# Designing an antibody against a ChsH2 OB-fold protein

The target is a ChsH2 C-terminal OB-fold domain-containing protein from Alphaproteobacteria.

Target sequence: MNQDLTGELPHLVLSEDGSYYLQGGHNEASGKYVFPLMGGDKEFFQPVPLKREGTIWSFTVQRFRPKTPPYAGPDDFVPYLVAYVDLPGQLKVEARLVDIEEDDVEIGLPVELTVIPDITGEPGSVMHAFRPIETRAA

Starting antibody Fv, numbered sequentially along each chain: VH: EVQLLESGGDLIQPGGSLRLSCAASGVTISSYAMSWVRQAPGKGLEWVSIIAQDGKTLYADSVKGRFTISRDNSKNTLYLQMHSLRAEDTAVYYCARGVLVLGMDVWGKGTTVTVSS VL: DIVMTQSPSFLSASVGDRVTITCRASQGISTDLAWYQQKPGKAPKLLIQAAKRLLSGVPSRFSGSGSGTEFTLTISSLQPEDFATYYCQQTYKAPYTFGQGTKVEIK

Co-folded model of the target and the binder:
Amino acid sequence: MNQDLTGELPHLVLSEDGSYYLQGGHNEASGKYVFPLMGGDKEFFQPVPLKREGTIWSFTVQRFRPKTPPYAGPDDFVPYLVAYVDLPGQLKVEARLVDIEEDDVEIGLPVELTVIPDITGEPGSVMHAFRPIETRAA
Amino acid sequence: EVQLLESGGDLIQPGGSLRLSCAASGVTISSYAMSWVRQAPGKGLEWVSIIAQDGKTLYADSVKGRFTISRDNSKNTLYLQMHSLRAEDTAVYYCARGVLVLGMDVWGKGTTVTVSS
Amino acid sequence: DIVMTQSPSFLSASVGDRVTITCRASQGISTDLAWYQQKPGKAPKLLIQAAKRLLSGVPSRFSGSGSGTEFTLTISSLQPEDFATYYCQQTYKAPYTFGQGTKVEIK
């Protein structure tokens, strides 16, 4: 069964200006953030937009077809990158890392929020990801 | 396989009203952001409106207050209710599956609205 | 509103030529840009999403690049079927504005 058609990502939210953000939770008393904001955490954390920019804290390459659900992608498996992205002053978020070759990835690389097709879901489903910031076209 | 089919375009006088429909098949439209885009004769493309998965709606300034986007999930149909039509609303109207960042990957064939005295 | 300006508005080229179309945004849009091809009497067709990501089924002679405010669509070897009008669209924030279009004619 497919997850809902936004997948596991009710956390991608269209803002009033038509841009998008990743919604997490914040507890003002503790100063802590969570992502995703789910279940019992909703009693203690207020919904908050997470920062769109961060840095790679860690990464790995998924080189083999995962055996466990929810992988429902194509039979011709293509290795992909997964990163923990440090959002300054908030938390670390796990996501696909896209628009970069494996050999160019390094810890501390500046990245920003993007959206990709969720190849494990229904065609046209989307999921969040991060990509390198190509700032400062010199 | 995925198809969007617009209908309801017509010739109408200024100040009139029309409702455009976009029947979808091979896709559940409530699971996606859906947009209307229009193209005046001989002109470029103009985004008109979006309805997000959660039902949030946004409009181009040129149509705000006059047009209403909606959907009927039981009929898998997107609508554009147009009021107070003006000559500059004359266009082919497309419905499209519009995703943030990813653009509009599925388009209907369009329906023509002509607003003329 | 974010203004998208395409250059050139019109070009004529021969089969086999490399063609480059540029799109300039009036403010930073990251890579939130799509490219479309439209043939007369037809609906637009999405070619490239997120500035660089070629859709499945689009010929590999098409490519996109850019971020921030400057973006390009390149056709590495123009084919007769590439006669069309090309549009960029920013997908960063509403209104999701299009460029004015670039009409490509084959000599």

All structures and binding changes here are computed predictions, not experimental observations.

## The CDR3 loops and light CDR1

Problem: What happens with heavy Leu102 to Trp, light Thr31 to Tyr and light Tyr96 to Leu?

Solution: The calculation disfavors this mutant. Trp102 keeps leucine's contacts with target Val115, Ile116 and Pro117 and adds Val126. However, light position 31 loses its hydrogen bond to target Arg131, and position 96 its bond to the target's Gly18 backbone. These losses may outweigh the extra packing.

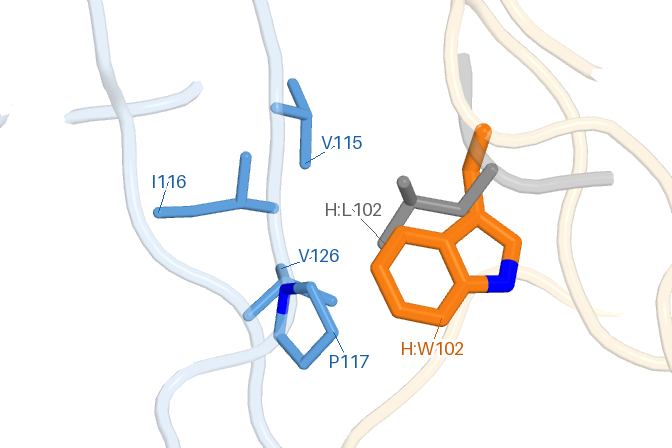
Heavy Leu102 to Trp beside target Val115, Ile116, Pro117 and Val126, with the old side chain gray, the new one orange and target residues blue. In every panel, a dashed line is a polar contact in that particular model; some don't hold up in repeat predictions, and the text doesn't count them.

Problem: How about heavy Ser31 to Ala with light Ser30 to Phe, Ala94 to Pro and Tyr96 to His?

Solution: The modelled interface deteriorates sharply, and the antibody cannot be placed reliably. Phe30 lacks the hydroxyl that bonded to target Glu112 and Arg131, and proline lacks a backbone NH, possibly disturbing position 94's bond to target Asp17. The cause remains uncertain.

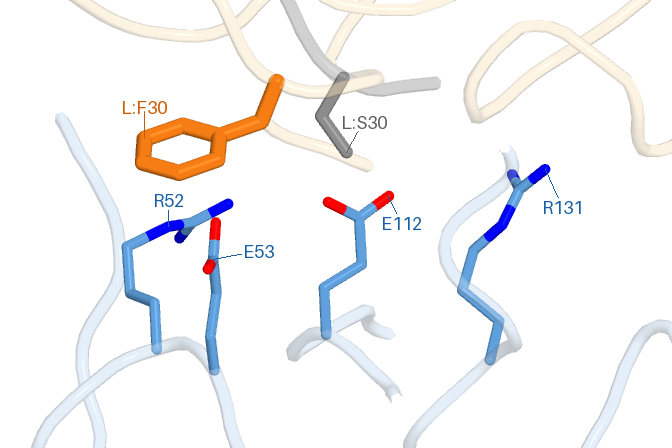
Light Ser30 to Phe near target Arg52, Glu112 and Arg131.

Problem: What do light Ser30 to Tyr and Tyr92 to Gln do?

Solution: Predicted affinity is about unchanged. Tyr30 trades serine's hydrogen bonds for packing against target Arg52 and Glu112, while position 92 remains only loosely in contact. A new salt bridge from light Asp32 to target Arg52 may help compensate. The starting design stays.

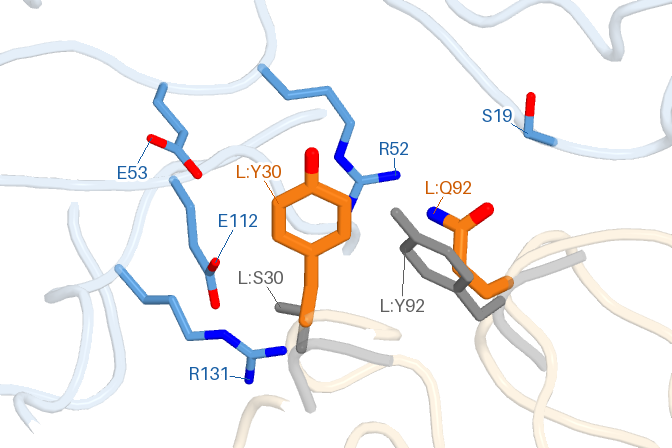
Light Ser30 to Tyr and Tyr92 to Gln near target Ser19, Arg52, Glu112 and Arg131.

## Heavy CDR3 and the surrounding loops

Problem: What follows from heavy Leu100 to Tyr and light Arg53 to Met?

Solution: The pair is expected to enhance affinity and becomes the best design so far. Leu100 touched target Leu14. With the antibody shifted, Tyr100 lies against target Leu12, Tyr20, Val115 and Val126 and hydrogen-bonds to the Leu9 backbone. An aromatic ring plausibly suits this hydrophobic patch. Met53 rests on target Pro117, giving up arginine's salt bridge to Asp99 and bonds to Thr114 and Val115. Neither replacement is tested alone.

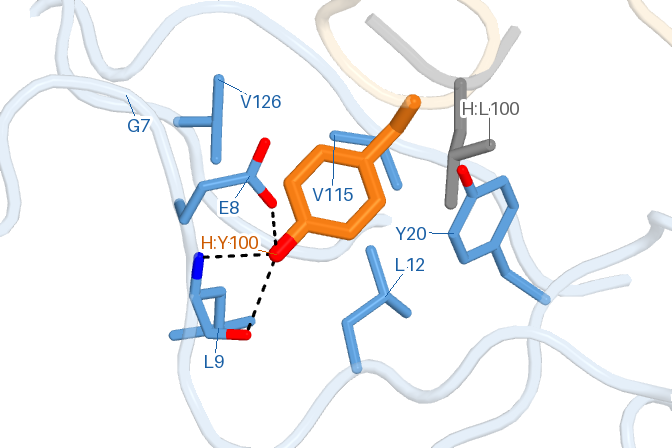
Heavy Leu100 to Tyr among target Leu9, Leu12, Tyr20, Val115 and Val126.

Problem: What if heavy Tyr100 goes back to Leu, alongside heavy Tyr32 to Ser, heavy Lys56 to Leu and light Ala94 to Ile?

Solution: This mutant is strongly disfavored by the calculation. Leu100 reaches only target Leu14 and Tyr20, and Leu56 cannot keep lysine's salt bridge to target Glu16. Ser32 makes no lasting contact, while Ile94 retains the backbone bond to target Asp17. The lost ring and charge are likely causes.

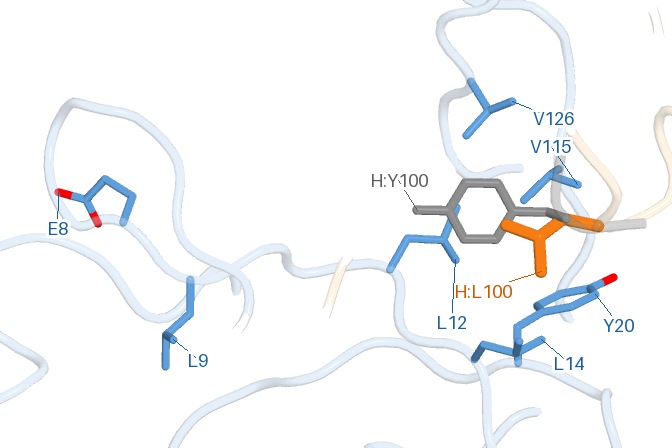
Heavy Tyr100 to Leu near target Leu12, Leu14, Tyr20, Val115 and Val126.

Problem: What comes of heavy Ala33 to Pro with light Ile29 to Leu and Pro95 to Arg?

Solution: The modelled interface improves, and all three replacements are carried forward. Direct contacts explain little: Pro33 grazes target Tyr20 as alanine did, Leu29 now brushes target Arg131, and position 95 stays out of contact. Heavy Ser31 and Gln53 gain hydrogen bonds to target Glu8 and the Leu9 backbone as the light chain loses others, so the loops may be settling differently.

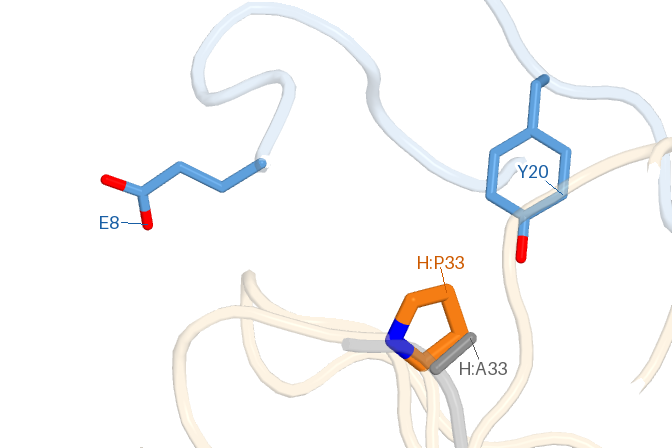
Heavy Ala33 to Pro near target Glu8 and Tyr20.

## The light chain and the target's charged edge

Problem: How does heavy Val99 to Leu fare with light Gly28 to Leu, Leu55 to Gln and Tyr92 to Arg?

Solution: The calculation favors this mutant, now the best design so far. Arg92 turns a hydrogen bond with target Glu112 into a salt bridge, despite the like charges of target Arg52 and Arg131 nearby. The longer Leu99 settles against target Gly124 and Val126, where valine made only glancing contact. Leu28 newly reaches target Arg136, and position 55 still has no steady partner.

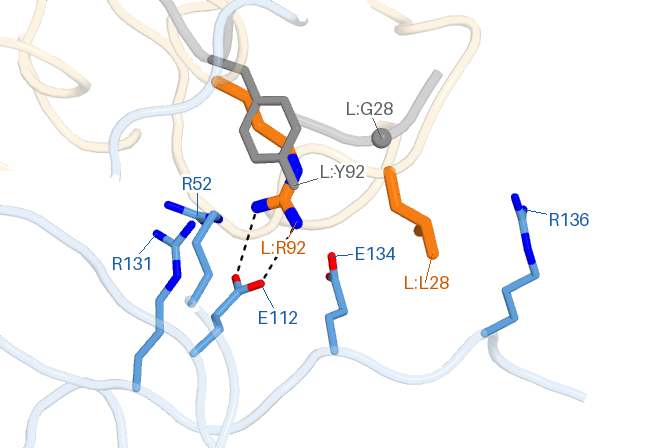
Light Tyr92 to Arg and Gly28 to Leu near target Arg52, Glu112, Arg131, Glu134 and Arg136.

Problem: What happens when light Leu28 returns to Gly, together with heavy Ile29 to Leu?

Solution: The calculation sees little difference, so the best design so far stands. The contact with target Arg136 disappears, as does light Ser30's backbone bond to target Glu134. Heavy position 29 is out of contact either way. This suggests Leu28 contributes little.

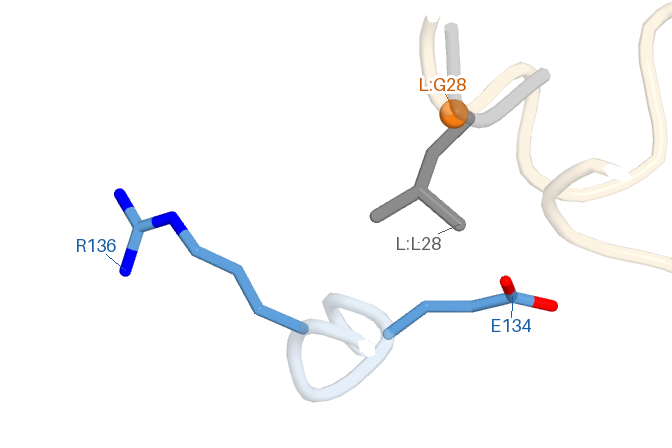
Light Leu28 to Gly near target Glu134 and Arg136.

Problem: What about heavy Leu102 to Phe and light Leu28 to Phe?

Solution: These replacements are expected to reduce affinity greatly. Phe102 touches the same target residues as leucine, and Phe28 adds target Glu134 and Ala137. Yet backbone bonds from light Ser30 and Gly68 to target Glu134 vanish, along with heavy Gln53's bond to target Leu12. Either ring may be nudging the antibody out of position.

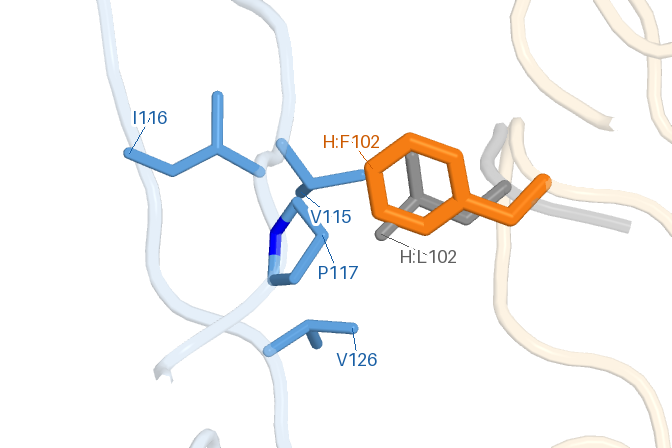
Heavy Leu102 to Phe beside target Val115, Ile116, Pro117 and Val126.

## Heavy CDR1 and CDR2

Problem: What results from heavy Tyr32 to His and Leu58 to Tyr, plus light Asp32 to Trp and Lys93 to Asn?

Solution: The modelled interface deteriorates badly. His32 and Tyr58 gain hydrogen bonds to the target backbone at Gly124 and Ser15. But neutral Trp32 and Asn93 forfeit salt bridges to target Arg131 and Asp17, and heavy Gln53 loses its bonds to target Leu9 and Leu12. The new bonds apparently cannot make up for this.

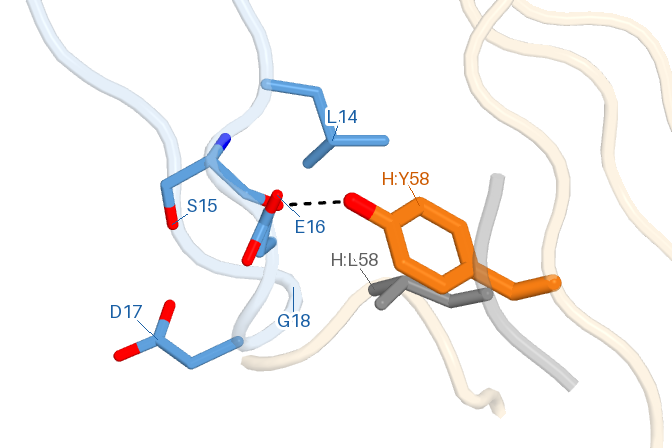
Heavy Leu58 to Tyr near target Leu14, Ser15 and Glu16.

Problem: How do heavy Tyr32 to Asn and Leu58 to Asn fare?

Solution: A large drop in affinity is predicted. Asn58 bonds to the target's Glu16 backbone but leaves Leu14, a natural partner for leucine. Asn32 loses tyrosine's faint contacts around target Thr6 to Glu8. The antibody shifts and heavy Gln53's bonds go again, so either original residue may help position it.

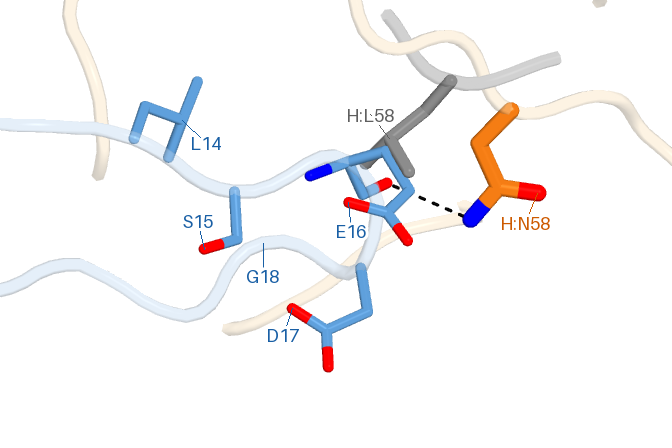
Heavy Leu58 to Asn near target Leu14, Ser15 and Glu16.

Problem: What does heavy Thr28 to Trp do when paired with light Leu28 to Gly?

Solution: The mutant is neither favored nor disfavored, and is not kept. Trp28, like threonine, finds no steady partner, and losing the contact with target Arg136 again seems harmless. Heavy Gln53's bonds disappear here too, so their loss alone probably does not explain the earlier declines.

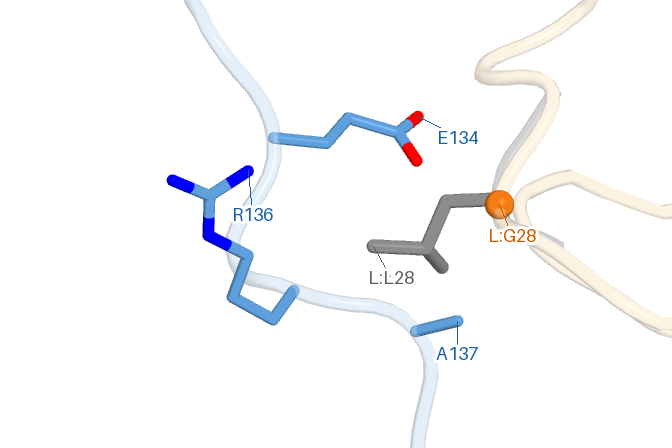
Light Leu28 to Gly near target Glu134, Arg136 and Ala137.

## Heavy CDR3 and the hydrophobic patch

Problem: What happens with heavy Tyr100 to Arg and Leu102 to Ile, plus light Leu29 to Arg and Gln49 to Asn?

Solution: The calculation strongly disfavors this mutant and finds no trustworthy binding geometry. Arg100 would bring a charge to tyrosine's hydrophobic site, and Arg29 might repel target Arg131. Both are inferences, and Ile102 or Asn49, at positions that touched target Pro117, could also contribute.

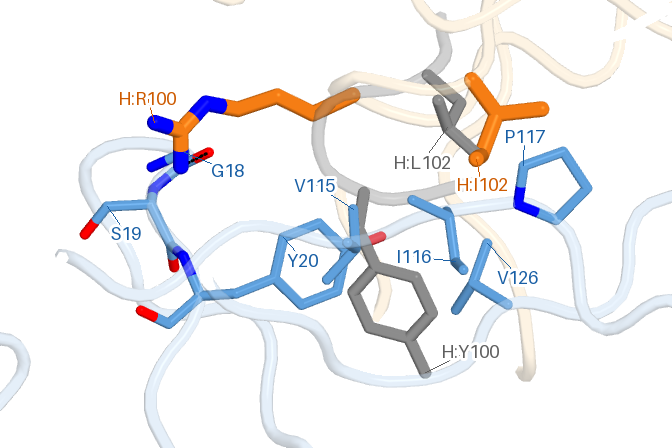
Heavy Tyr100 to Arg and Leu102 to Ile near target Tyr20, Val115, Ile116, Pro117 and Val126.

Problem: What about heavy Gln53 to Phe, Leu99 to Trp, Tyr100 to Ile and Val101 to Met?

Solution: Affinity is expected to fall steeply. Ile100 keeps only target Tyr20, while Trp99 takes over contacts with target Leu9 and Tyr20. Phe53 swaps hydrogen bonds to the target backbone for packing, and Met101 adds target Thr114. Hydrophobicity alone seems insufficient without the right shape.

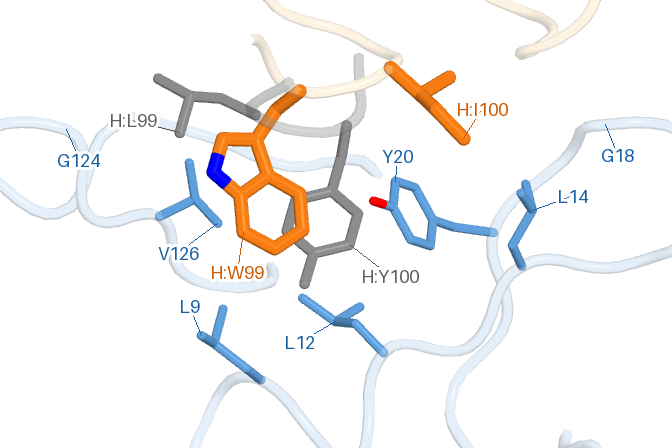
Heavy Tyr100 to Ile and Leu99 to Trp among target Leu9, Leu12, Tyr20, Gly124 and Val126.

## What this target wants

The best design overall carries heavy Pro33, Leu99 and Tyr100 with light Leu28, Leu29, Met53, Gln55, Arg92 and Arg95. It is predicted to bind far better than the start, with a confidently modelled interface.

Final sequence: VH: EVQLLESGGDLIQPGGSLRLSCAASGVTISSYPMSWVRQAPGKGLEWVSIIAQDGKTLYADSVKGRFTISRDNSKNTLYLQMHSLRAEDTAVYYCARGLYVLGMDVWGKGTTVTVSS VL: DIVMTQSPSFLSASVGDRVTITCRASQLLSTDLAWYQQKPGKAPKLLIQAAKMLQSGVPSRFSGSGSGTEFTLTISSLQPEDFATYYCQQTRKARYTFGQGTKVEIK

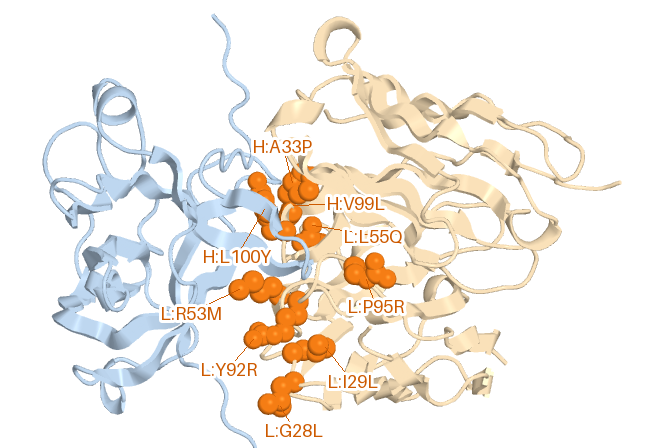
The whole final complex, with the target pale blue, the antibody pale orange and side chains that differ from the start as orange spheres.

Every mutant combines replacements, so preferences at single positions are inferences. The predictions favor tyrosine at heavy 100, against target Leu9, Leu12, Tyr20, Val115 and Val126, flanked by aliphatic Leu99, Val101 and Leu102. They also favor keeping heavy Tyr32, and heavy Leu58 against target Leu14.

Around this core, they favor complementary charges: heavy Lys56 with target Glu16, and light Asp32, Arg92 and Lys93 with target Arg131, Glu112 and Asp17 respectively. Position 28 of either chain appears more forgiving, though a mutant with light Phe28 fares poorly.

The calculation disfavors mutants that replace heavy Tyr100, put an aromatic ring at heavy 102, or remove the salt bridges of heavy Lys56 or light Asp32 and Lys93, even when they gain contacts elsewhere.